Client: The target is a translation elongation factor EFTu/EF1A C-terminal domain-containing protein from Flavobacteriales.

Target sequence: MLQSHFVALLTYVSEKNGGRKTPASSGYRPTLKFTYIDGEFSGVQHFIDTDLVFAGDTVSAEITLINTDNFKGKLYVGLDFEFFEGPILIGSGIITQIGKEFMLFQNEKR

Starting nanobody: QGQLVESGGGLVQPGGSLRLSCADAGSFDDIHSMGWYRQAPGKERELVARIWAGRYINYADFVKGRFTISRDNAKSTLYLQMNSLKPEDTAMYYCAKRAFTGRGGRQTYWGQGTRVTVSA

Consultant: All structures and outcomes here are computational predictions about the binding interface, not measurements.

Client: Numbering sequentially along each chain, is the binder's D30->S variant stronger or weaker than the start?

Consultant: Weaker, by prediction. In CDR1, D30 hydrogen-bonds to target S14 and N17, while the serine candidate has no reliable pose. Serine may be too short to bridge that loop. The start remains the template, our best design so far.

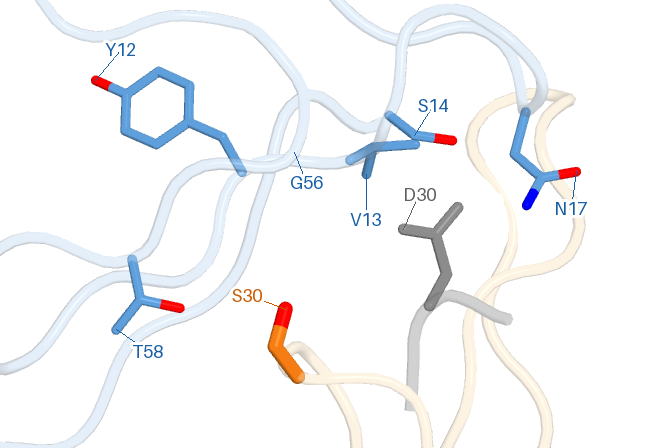
D30->S overlaid on the earlier pose near target S14 and N17, with the old side chain gray, the new orange and target residues blue. These views use one predicted model apiece and draw its polar contacts as dashes; only those that persist from model to model count as bonds in the text.

Client: Could F100->W give the binder a tighter hold?

Consultant: No, a looser hold is predicted. F100 in CDR3 nestles against target T11, V13, L89, G91 and S92. With tryptophan the binder's placement is uncertain, perhaps because the larger ring outgrows this patch.

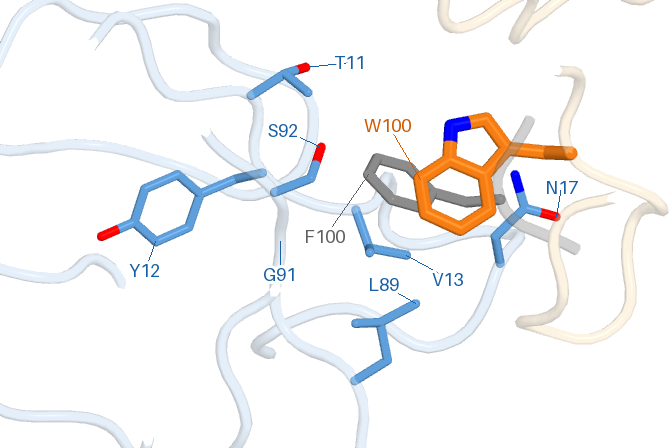
F100->W beside target T11, V13 and L89.

Client: Is R106->H better, worse or the same for binding?

Consultant: Worse, as modelled. R106 in CDR3 forms a salt bridge with target E82, and no convincing complex emerges with histidine. Being shorter and mostly neutral, it probably pairs poorly with that acid.

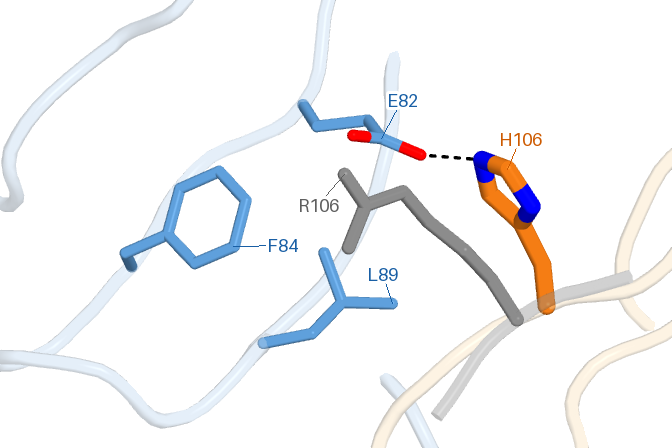
R106->H with target E82, F84 and L89.

Client: Does A53->K bind less well than the template?

Consultant: Yes, less well in the prediction. A53 in CDR2 rests on target L9, and the lysine candidate cannot be placed reliably. A long, charged side chain may not fit beside that leucine.

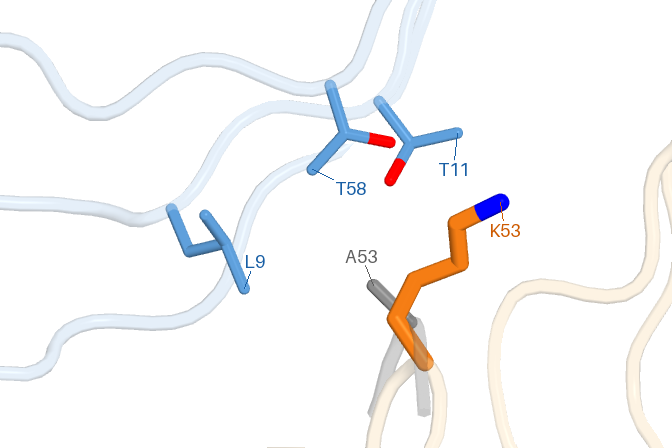
A53->K near target L9, T11 and T58.

Client: Is R50->Q a stronger or weaker binder?

Consultant: Far stronger, by prediction, and it becomes the template. R50 in CDR2 makes a salt bridge with target D80 and a hydrogen bond to the backbone of target G78. Glutamine only grazes target G78 and I94, while binder R106 gains packing against target S92. These contacts hardly explain so large a gain, though removing one of several arginines near the target's acids may ease crowding.

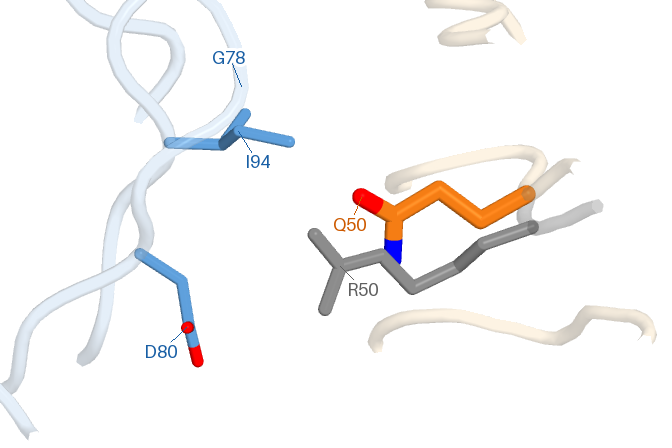
R50->Q beside target G78, D80 and I94.

Client: Could Y56->L/G102->P tighten the hold?

Consultant: No, the computed hold is looser. Y56 in CDR2 lies against target I94 and T96, whereas leucine keeps only I94. CDR3 position 102 skims target N17 either way. Lost packing could be responsible, but so could proline stiffening the loop.

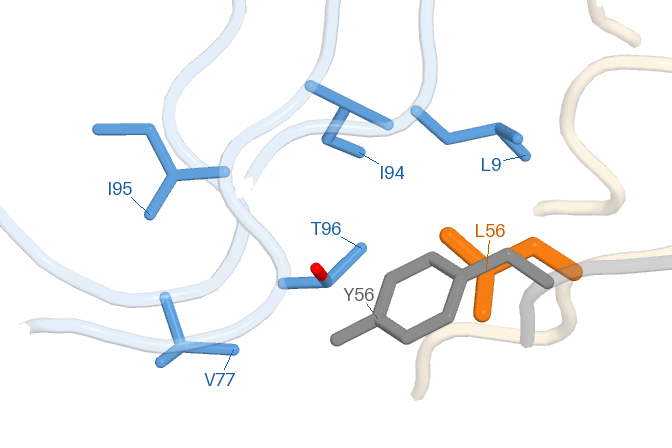
Y56->L with target I94 and T96.

Client: Is H32->L/R98->K better, worse or the same?

Consultant: Better, as predicted, so both edits join the template. In CDR1, L32 keeps histidine's packing on target T11 and adds S92. In CDR3, R98's salt bridge with target D80 fades to a faint contact with lysine. Binder G102 gains a backbone hydrogen bond to target N17, and binder R106 swaps packing on target S92 for a hydrogen bond. Leucine may fit the strands more snugly, but neither edit can be credited alone.

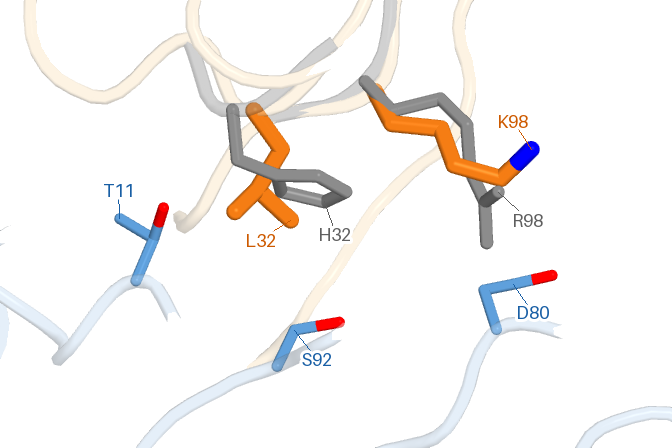
H32->L/R98->K near target T11, D80 and S92.

Client: Does R55->H/R106->A bind less well?

Consultant: Yes, it is expected to bind far less well. In the template, R55 in CDR2 leans on target L9 and T58, while R106 forms salt bridges with target D80 and E82 and hydrogen-bonds to S92. The candidate has no dependable pose. Stripping away R106's network is a plausible cause, though the other edit may contribute.

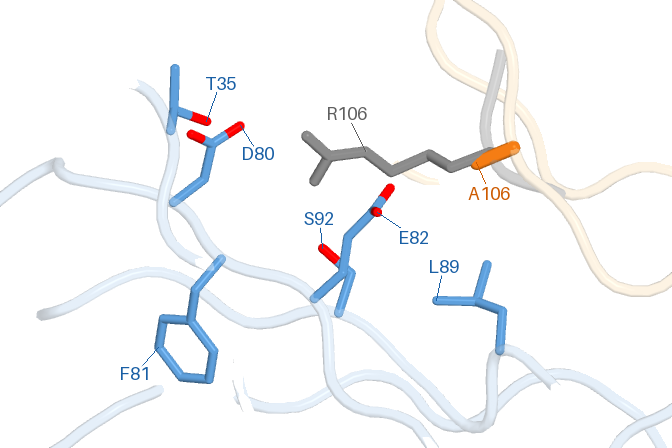
R106->A beside target D80, E82 and S92.

Client: Is F100->L/T101->R stronger or weaker?

Consultant: Weaker, in the model. L100 retains target T11, V13 and L89 but loses G91 and S92. Its CDR3 neighbor R101 settles against target N17, which threonine only brushes. Binder K98 gains a salt bridge with target D80, and binder G102 trades its hydrogen bond for backbone-to-backbone ones with target N17 and L89. These additions may not repay the lost ring, although the edits' effects cannot be separated.

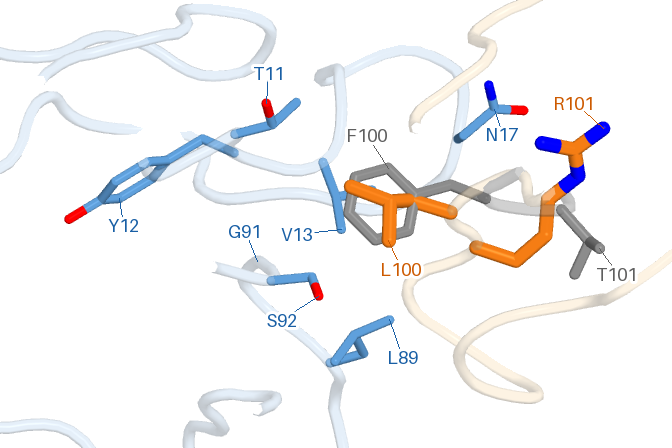
F100->L/T101->R with target V13, N17, L89 and S92.

Client: Could R106->N give a tighter hold?

Consultant: No, the modelled hold loosens. Asparagine replaces both salt bridges and the bond to target S92 with just a hydrogen bond to target E82. Binder K98 picks up target D80, but binder G102 loses its bond to target N17. A short, neutral amide seems a poor match for paired acids.

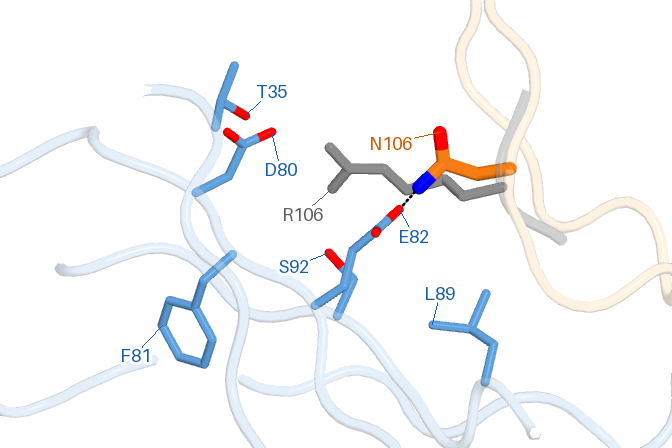
R106->N near target D80, E82 and S92.

Client: And is R106->Q better, worse or the same?

Consultant: Worse, by prediction. Glutamine hydrogen-bonds to target E82 and S92 and still packs against E82, while binder K98 pairs with target D80. Arginine's salt bridges are gone, which suggests that charge matters here as well as reach.

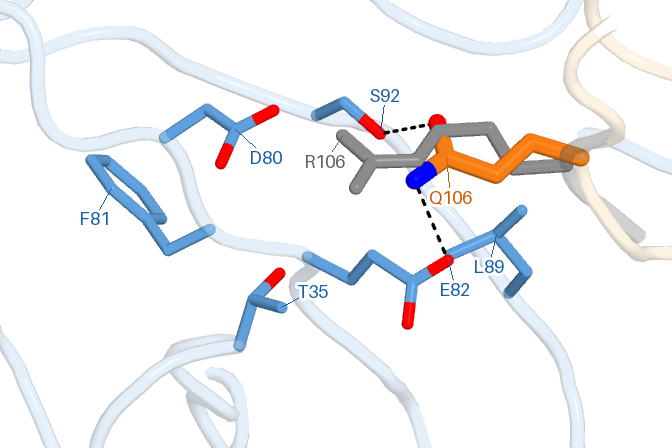
R106->Q beside target D80, E82 and S92.

Client: Does K98->H/F100->T bind less well?

Consultant: Yes, far less well, as computed, and its placement is unresolved. Binder K98 scarcely meets target D80, whereas F100 covers the patch around target V13 and L89. Small, polar threonine probably leaves that patch bare, but histidine may share the blame.

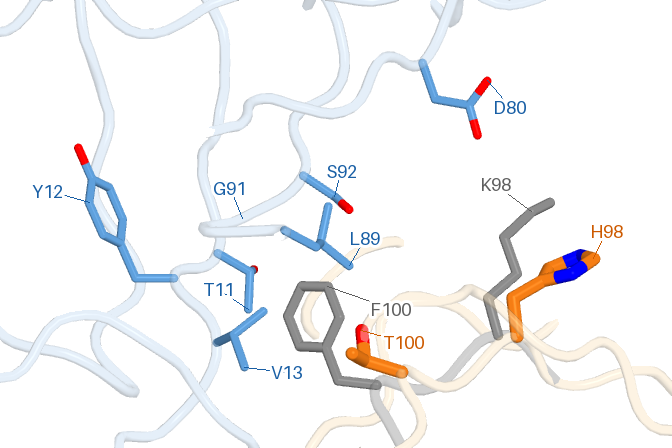
K98->H/F100->T with target V13, D80 and L89.

Client: Is W52->Y stronger or weaker than the template?

Consultant: It is predicted to be weaker. W52 in CDR2 spreads across target L9, D80, S92, G93 and I94. Tyrosine hydrogen-bonds to S92 and the backbones of S92 and G93, but packs only against G93 and I94. Binder K98 also gains a salt bridge with target D80. Broad coverage appears to be worth more than these polar contacts.

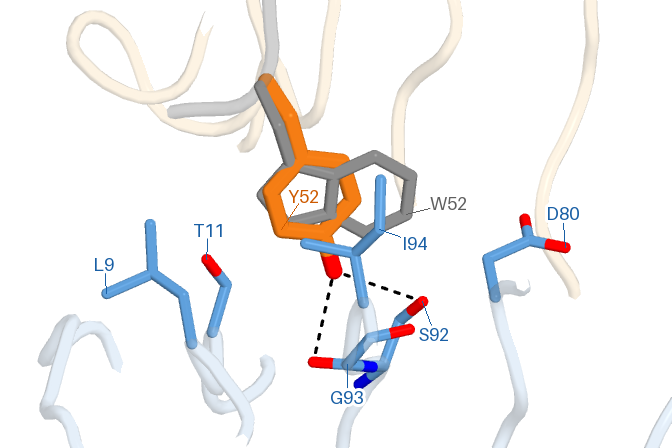
W52->Y near target L9, S92, G93 and I94.

Client: Could R106->F tighten the hold?

Consultant: No, a far looser hold is expected. Phenylalanine lies on target L89 and S92, giving up arginine's polar network. Binder W52 shifts from target D80 toward L10 and T11, and binder K98 pairs with that aspartate. Binder F100 loses target T11, and binder D30 loses a bond to target S14. A nonpolar ring here seems to unsettle the wider interface.

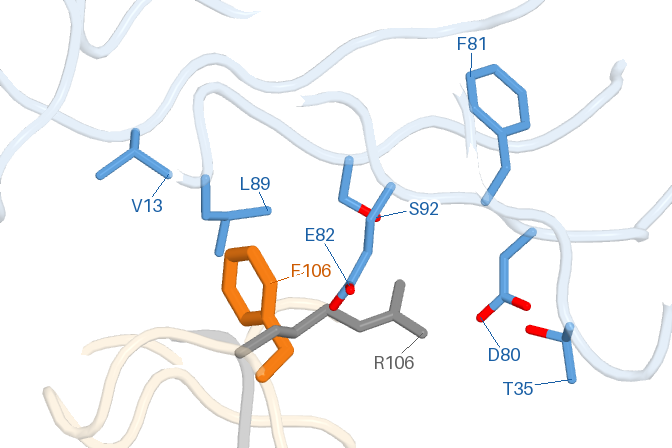
R106->F beside target E82, L89 and S92.

Client: Is A53->L/G104->L better, worse or the same?

Consultant: Far worse, in the prediction. L53 presses on target L9, T11 and T58, which the template's alanine only grazes. In CDR3, G104 skims target N17 and L89, while leucine there makes no lasting contact. The contacts alone don't explain the drop; crowding at 53 or lost glycine flexibility at 104 might.

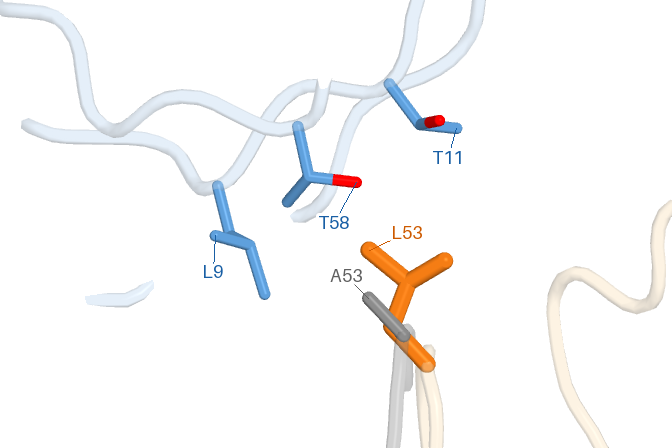
A53->L with target L9, T11 and T58.

Client: Does W52->M bind less well?

Consultant: Yes, predicted binding is far poorer, with no trustworthy pose. Methionine is hydrophobic but thin and flexible, so it probably cannot replace tryptophan's flat face across target L9, G93 and I94.

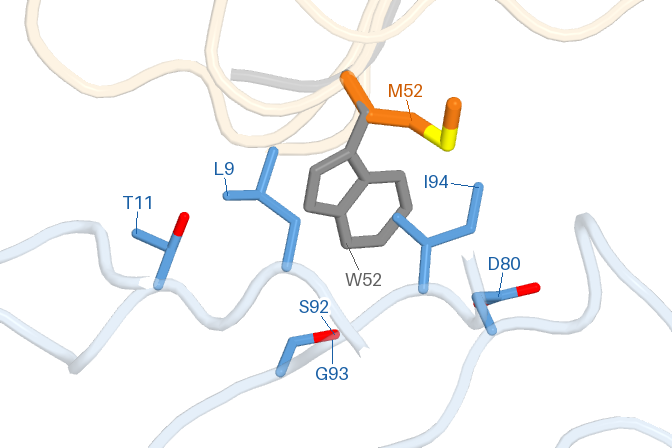
W52->M overlaid on the earlier pose near target L9, G93 and I94.

Client: Is G105->T stronger or weaker?

Consultant: Stronger, as modelled, and it enters the template. This CDR3 position only brushes target L89 before and after, so contacts don't explain the gain. Threonine might steady the loop beside binder R106.

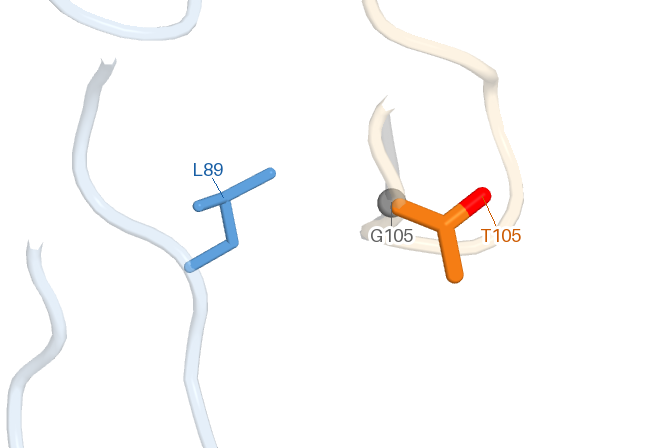
G105->T beside target L89.

Client: Which design ranks best overall?

Consultant: The one carrying H32->L/R50->Q/R98->K/G105->T. It ranks far above the start, with a confidently predicted interface.

Its sequence: QGQLVESGGGLVQPGGSLRLSCADAGSFDDILSMGWYRQAPGKERELVAQIWAGRYINYADFVKGRFTISRDNAKSTLYLQMNSLKPEDTAMYYCAKKAFTGRGTRQTYWGQGTRVTVSA

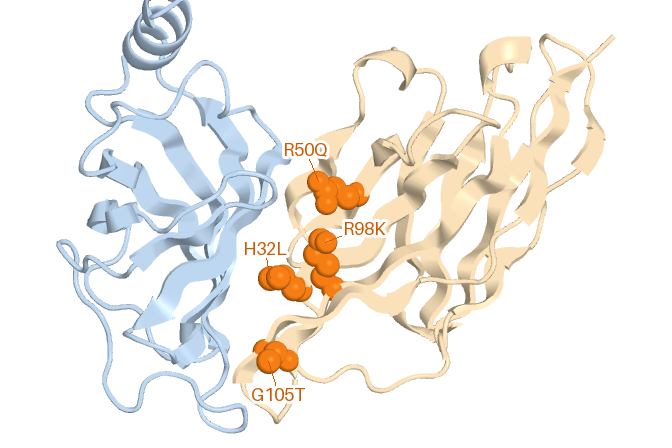
The whole final complex, target pale blue and binder pale orange, with side chains that differ from the start as orange spheres.

Client: What does this target want from a binder?

Consultant: The predictions favor two aromatic anchors and a charged one: W52 across target L9, G93 and I94; F100 on the patch around target V13 and L89; and R106 reaching target D80, E82 and S92. Around them, binder D29 pairs with target K16, binder D30 hydrogen-bonds to target S14 and N17, and binder R55 and Y56 cover target L9, I94 and T96.

They also favor glutamine over arginine at binder position 50, threonine at 105, and leucine at 32 together with lysine at 98. They disfavor serine at 30, resizing either aromatic anchor and giving up arginine at 106. Position 53 is probably best kept small, although its leucine appears only alongside another edit. Avoid adding contacts for their own sake, since extra polar bonds do not make up for a diminished anchor in these models.